# Designing a minibinder for Pichia gluconokinase

Target, gluconokinase from Pichia: MACVVFIGGPSGTGKSTVSQELVSQLSKTVKCCLIEGDEWHSLANIEKMSNNIPLTDEDRWPWLKKLAQLASLNAKDYEVVVIACSMLKKSYRDLLKSELANDKNITKLSLFLLCNTYENVLRQMKQRKNHFFKESMLRSQYDTFEKPDESVESGVYILHCDHKTQRELADEIRGKL

Starting binder: DEEEFDEDEDDEERERSYLRFIKMLKRYARQKGIDGKVLKKAEEIEKKLKKNPSNARSDKKEFIDIIKEAEKK

A model of the two together, with the target as the first chain:
């Protein structure tokens, strides 16, 4: 019986770092695991991304279903399963919810979207002294991002990242588990 | 002069993209139980990159072909 938590958002919002912090905090008291979604792409998707070819929705459906399968499998052995996955479109979030809706091993399913303004993320990325980024790639992700509407997307939550540390964001997520 | 491939920024992007690609392929190969051949190839490429990072050439097609052949078994 497990809590399943997806943490998403565009590049630069820190979804992987927040996921790692949350798992670090929870592992002190419960059996918890982390699934990095980007590590589970098909060979075909890996080939596209390595050649800078954007994935289509059709490319993503099998990948998202795989992440749901992994969440269901790990829900048998872990008390909390954390998945880092961008989930930029509502249809992606809806698929994840649909795939997991009737899993008897899942007591709670929550999807958190880390949100910041494009301008704030761009400013923070430009201040990084040792990291490369491409502004056009960041813009593309923000243009794709369908910010959730909590009034119609049940179990989906917005976390506002501005002026918050990864620890504070992880604390907010933990408080809603 | 149909292309430009030797700018410093482009070299760093190619190396980072290639290392991410190798990481993803190692994970994929481990899942499929064909990681022995893939890991050996990945180690060869990683050694080349450590020796001279500007040699971040794309062996991506050959790497993919190795995996595809191993999966046919």
């Amino acid at each position: 019986m497990a809590c399943v938590v997806f943490i998403g958002g565009p590049s630069g919002t820190g979804k992987s770092t927040v996921s790692q912090e949350l798992v670090s905090q929870l592992s002190k008291t419960v059996k918890c695991c982390l699934i990095e979604g980007d590590e589970w792409h098909s060979l075909a998707n890996i080939e596209k991304m390595s050649n800078n070819i954007p994935l289509t929705d059709e490319d993503r459906w099998p990948w998202l279903k795989k992440l749901a399968q992994l969440a269901s499998l790990n829900a048998k052995d872990y008390e909390v399963v954390v998945i880092a996955c961008s989930m930029l479109k509502k249809s992606y979030r809806d698929l994840l919810k649909s795939e997991l809706a009737n899993d008897k091993n899942i007591t709670k399913l929550s999807l958190f979207l880390l949100c910041n303004t494009y301008e704030n993320v761009l400013r923070q990325m430009k201040q990084r002294k040792n990291h490369f980024f491409k502004e056009s790639m960041l813009r593309s992700q923000y243009d794709t991002f369908e910010k959730p509407d909590e009034s119609v997307e049940s179990g989906v939550y917005i976390l506002h990242c501005d002026h918050k540390t990864q620890r504070e964001l992880a604390d907010e997520i933990r408080g809603k588990l | 002069d149909e292309e430009e491939f030797d700018e410093d920024e482009d070299d760093e992007e190619r190396e980072r993209s290639y290392l991410r690609f190798i990481k993803m392929l190692k994970r994929y190969a481990r899942q499929k139980g064909i990681d022995g051949k893939v890991l050996k190839k990945a180690e060869e490429i990683e050694k080349k990159l450590k020796k001279n990072p500007s040699n971040a050439r794309s062996d991506k097609k050959e790497f993919i072909d190795i995996i595809k052949e191993a999966e046919k078994k």

All structures and changes in binding described here are computed predictions, not measurements.

## The helices facing target E39 to E47

Problem: Binder K23 forms a salt bridge with target E39, Y28 rests against S42 and L43, and I64 meets E47. What does K23M/Y28A/I64S do?

Solution: It is predicted to be severely damaging, and no reliable binding pose emerges. Removing a charge and two large side chains probably costs too much contact, though no single edit can be blamed.

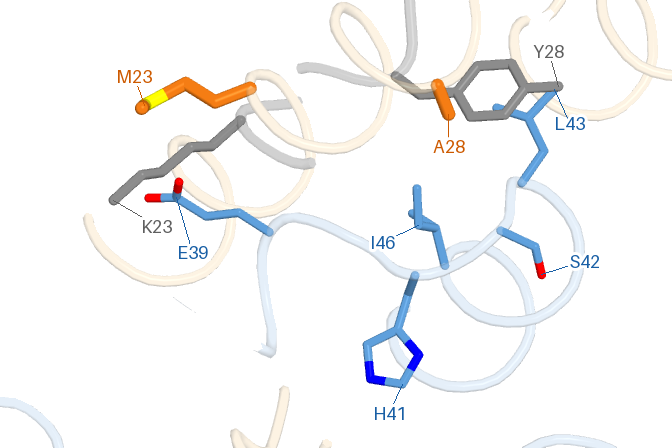
Y28A and K23M, with old side chains gray, new ones orange, and target residues including E39, S42 and L43 blue. Each close-up shows one of several predicted models, with close polar atoms joined by dashes; the description keeps to bonds found in a majority of the models.

Problem: Binder K23 pairs with target E39, M24 lies against H41 and I46, and E71 grazes L43. How does K23N/M24I/E71D fare?

Solution: This mutant is also predicted to be severely damaging and cannot be placed with confidence. Both mutants lose K23, which suggests, without proving, that its salt bridge matters.

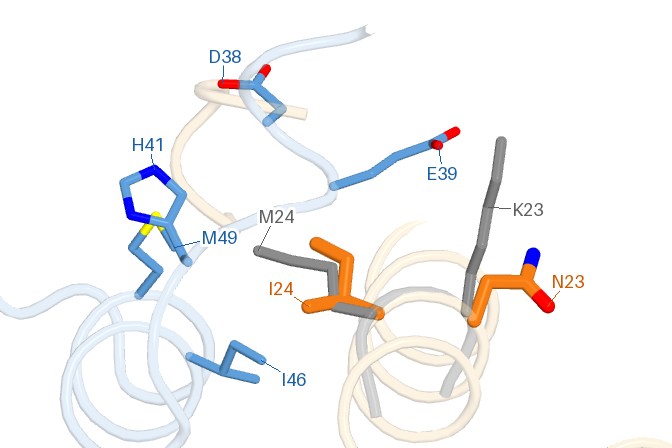
M24I and K23N, overlaid on the parent pose, near target E39, H41 and I46.

Problem: Binder R27 leans on target E39 and W40. What follows from R27A?

Solution: The edit is predicted to be strongly advantageous, and this mutant becomes the parent sequence. A27 still touches E39, the binder shifts, and its Q31 gains a hydrogen bond to the E39 backbone. A small side chain may let helix 1 settle more favorably.

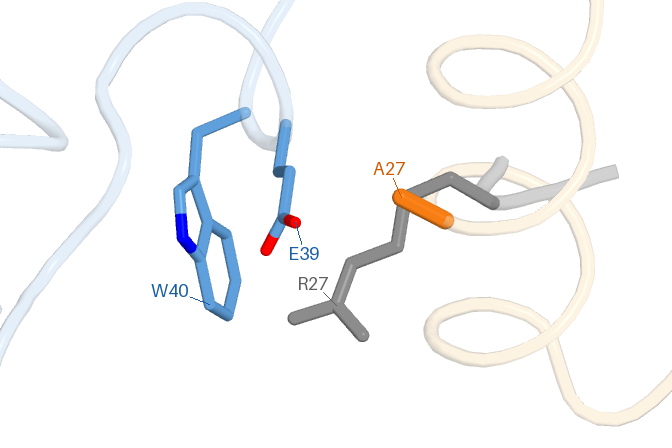
R27A beside target E39 and W40.

Problem: Binder Q31 now hydrogen-bonds to the target's E39 backbone and contacts W40. What happens with Q31N?

Solution: It is predicted to be tolerated, with essentially no change, and the parent sequence stays. N31 keeps both interactions, a shift in pose apparently accommodating the shorter amide.

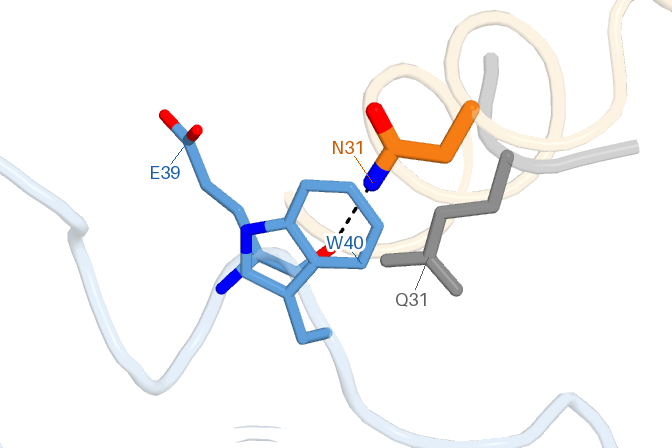
Q31N near target E39 and W40, with the parent overlaid on the new pose.

Problem: Binder Y28 sits against target S42 and L43. What is the effect of Y28F?

Solution: Removing the hydroxyl is predicted to be damaging. The pose shifts, but F28 touches the same residues, so the contacts do not explain the loss.

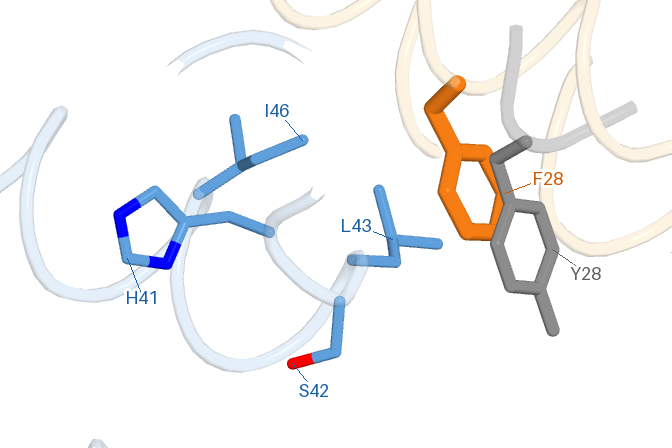
Y28F beside target S42 and L43.

Problem: With binder Y28 on target S42 and L43, and I64 on E47, how does Y28K/I64M compare?

Solution: The pair is predicted to be severely damaging. K28 keeps L43 and hydrogen-bonds to the target's H41 backbone but leaves S42. M64 adds contact with L43, while binder K68 loses it. The missing aromatic ring is a plausible cause, although the edits are not tested separately.

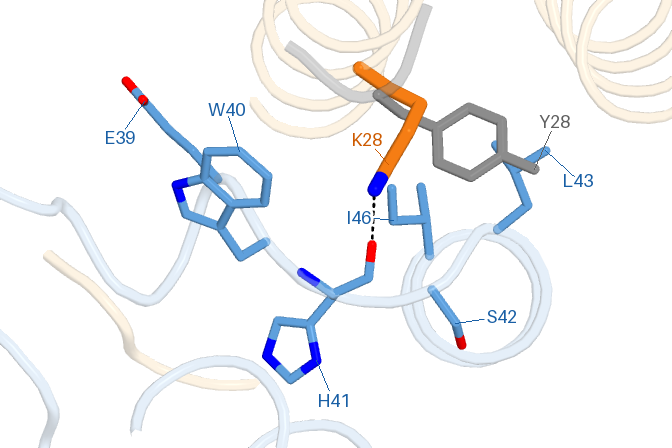
Y28K among target H41, S42 and L43.

## Around target E39, I46 and S50

Problem: Binder Q31 bonds to the target's E39 backbone and touches W40, K60 bonds to the S50 backbone, and K50, in helix 2, makes no lasting contact. What does Q31N/K50L/K60F do?

Solution: Predicted to be advantageous, all three edits enter the parent sequence. N31 keeps its contacts, L50 remains unengaged, and F60 rests on S50. In the shifted pose, binder R30 gains a salt bridge with E39, and F21 trades target I46 for M49. Since Q31N alone is neutral, the gain may involve F60, but its share is not isolated.

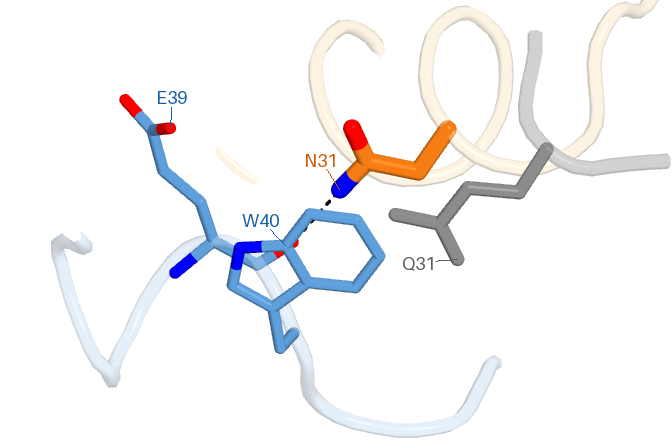
Q31N beside target E39 and W40.

Problem: Binder F21 contacts target M49 and S50, and L25 contacts I46. What comes of F21H/L25I?

Solution: This mutant is predicted to be damaging. H21 adds target I46 and I25 adds L43, but binder R20 and R30 lose their salt bridges to D38 and E39. Those losses, or the more polar ring, may outweigh the added contacts.

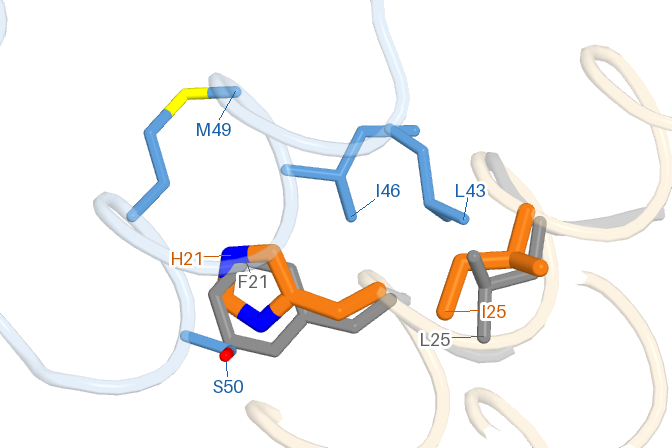
F21H and L25I facing target L43, I46, M49 and S50.

Problem: Binder I64, in helix 3, touches target E47. How does I64F fare?

Solution: The ring is predicted to be tolerated without benefit and is not retained. F64 also reaches target L43, but binder K68 loses its salt bridge with E47, so gains and losses may cancel.

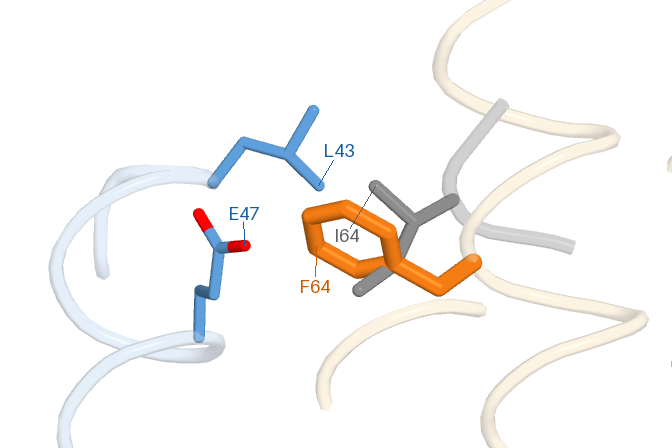
I64F beside target L43 and E47.

## Helix 1 and the preceding loop

Problem: Binder R20 forms a salt bridge with target D38, and A27 touches E39. What happens with R20F/A27N?

Solution: Together they are predicted to be damaging. F20 finds no stable partner, and although N27 still touches E39, binder R30 loses its salt bridge there. Enlarging residue 27 may undo the fit that alanine allows, though F20 could also contribute.

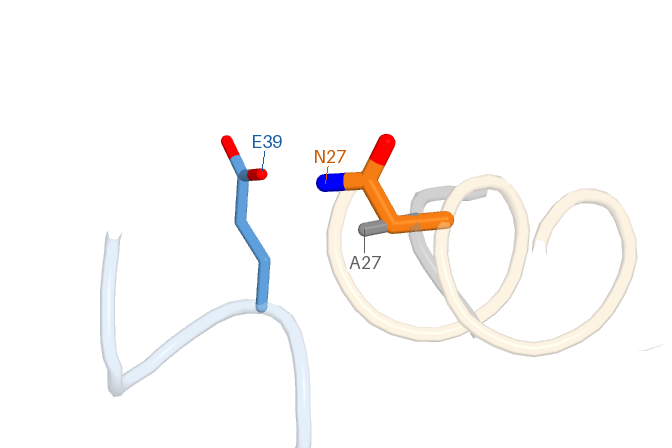
A27N next to target E39.

Problem: Binder E4, in the loop, has no persistent contact, while R20 pairs with target D38. What does E4M/R20N do?

Solution: It is predicted to be tolerated, making little difference, and the parent sequence stands. Neither new residue engages the target steadily, which suggests that the D38 salt bridge is dispensable.

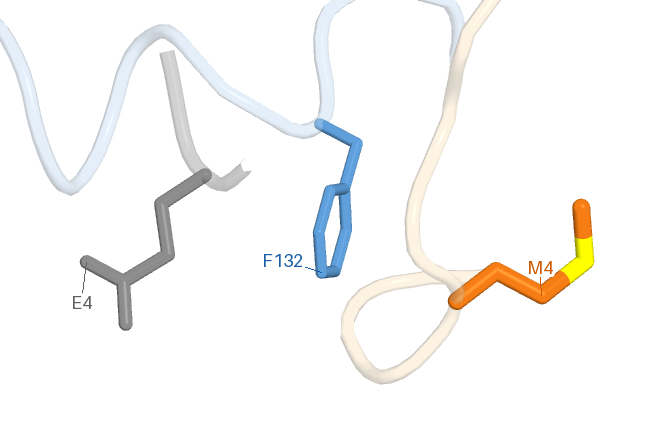
E4M and target F132, with the parent overlaid on the new pose.

Problem: Binder L25 lies against target I46, and E71 only brushes L43. How does L25R/E71D compare?

Solution: The combination is predicted to be damaging. R25 keeps I46 and hydrogen-bonds to target S50, while D71 remains peripheral. However, binder F60, I64 and K68 lose their packing against S50, E47 and L43, respectively. The long, charged arginine may displace helix 3.

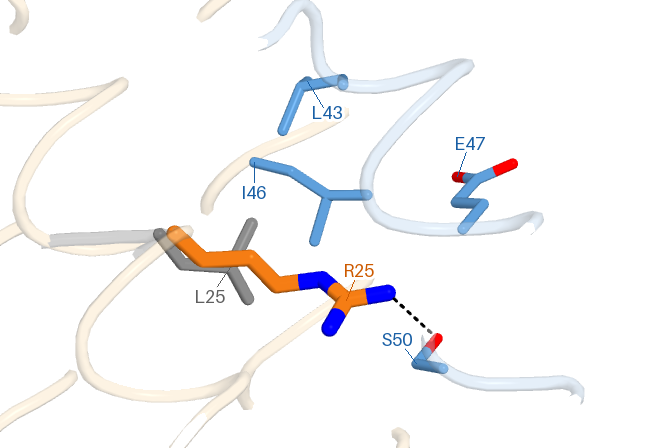
L25R among target L43, I46, E47 and S50.

Problem: Binder F21 rests on target M49 and S50. What follows from F21R?

Solution: Arginine here is predicted to be damaging. It touches the same residues, but the pose shifts and binder R20 loses its salt bridge with target D38. A charged group probably suits the nonpolar M49 poorly.

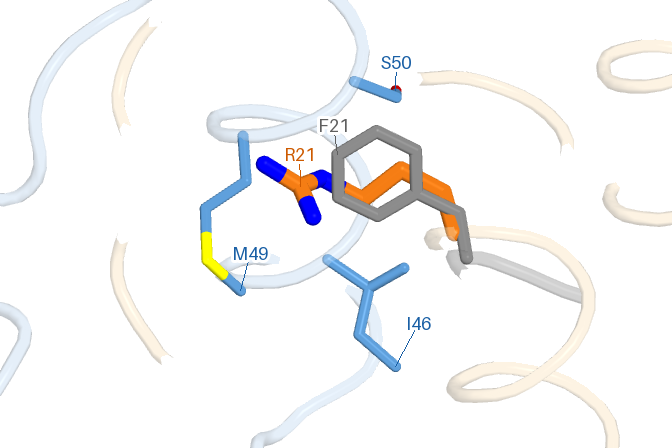
F21R near target I46, M49 and S50.

Problem: Binder R20 pairs with target D38, beside F21 on M49 and S50. What is the effect of R20Y/F21L?

Solution: This mutant is predicted to be advantageous and becomes the parent sequence. Y20 lies against D38 and hydrogen-bonds to it, while L21 keeps M49 and S50. Tyrosine offers a hydrogen-bond donor that phenylalanine lacks, and leucine stays nonpolar. Either or both may account for the gain.

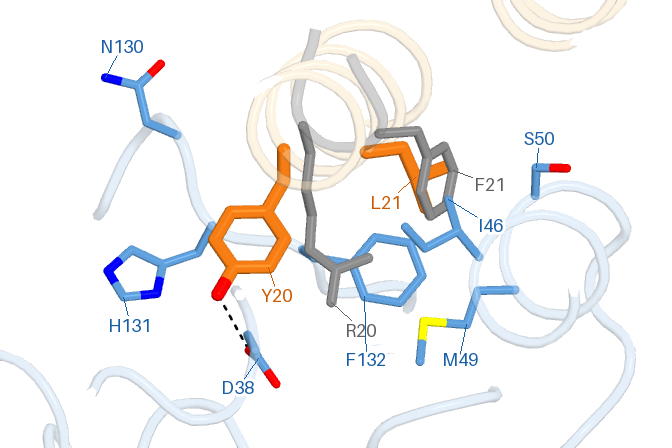
R20Y and F21L with target D38, M49 and S50.

Problem: Binder E9 touches target K134, and Y18 hydrogen-bonds to the S50 backbone. What comes of E9P/Y18F?

Solution: The pair is predicted to be tolerated, with no clear change, and is not carried forward. P9 has no steady contact, and F18 rests on S50 without the hydrogen bond. Both original interactions seem to contribute little.

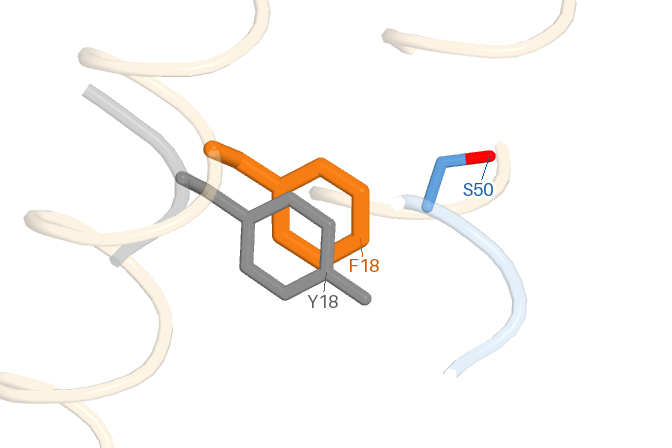
Y18F beside target S50.

Problem: Binder Y18 bonds to the target's S50 backbone, M24 nestles among D38, H41, I46 and M49, and K72 has no regular partner. How does Y18F/M24L/K72A fare?

Solution: Predicted to be tolerated but no better, it leaves the parent sequence unchanged. F18 only grazes S50, A72 stays unengaged, and L24 keeps D38 and I46. Leucine may preserve enough of methionine's nonpolar packing.

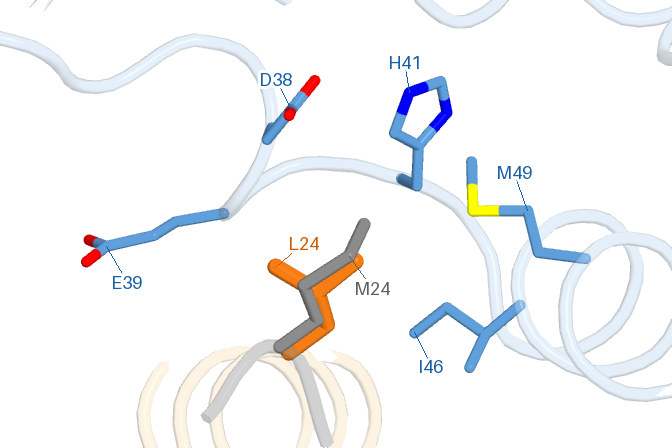
M24L among target D38, H41, I46 and M49.

## The whole interface

The best design carries R20Y/F21L/R27A/Q31N/K50L/K60F. It is predicted to bind far better than the starting binder, with a confidently modelled interface.

Final binder: DEEEFDEDEDDEERERSYLYLIKMLKAYARNKGIDGKVLKKAEEIEKKLLKNPSNARSDFKEFIDIIKEAEKK

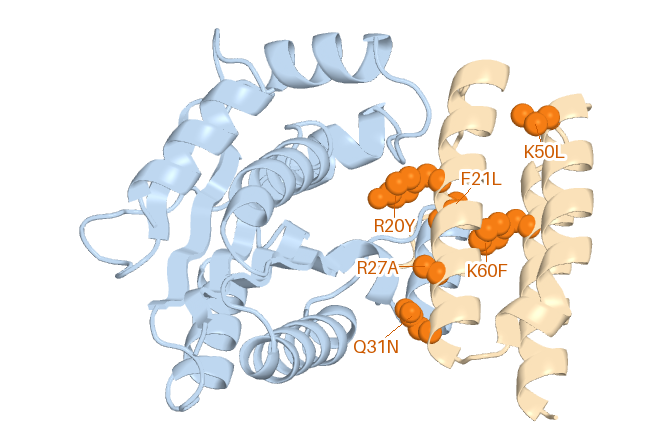
The final complex, with the target pale blue, the binder pale orange, and side chains that differ from the start as orange spheres.

The predictions favor a largely nonpolar face against target L43, I46, M49 and S50. Binder helix 1 supplies L21, methionine or leucine at 24, L25, and tyrosine rather than phenylalanine at 28. Helix 3 adds F60 and I67, with I64 and K68 meeting target E47.

Along target D38 to W40, they favor a small residue at binder position 27, the clearest single gain, and an amide at 31 that bonds to the E39 backbone. Binder Y20 and R30 provide polar partners for D38 and E39.

The predictions argue against arginine at binder position 21 and, less directly because the edits are combined, against a charge at 25, a larger residue at 27, or replacing K23. New contacts tend to bring no predicted benefit when they displace existing packing or salt bridges.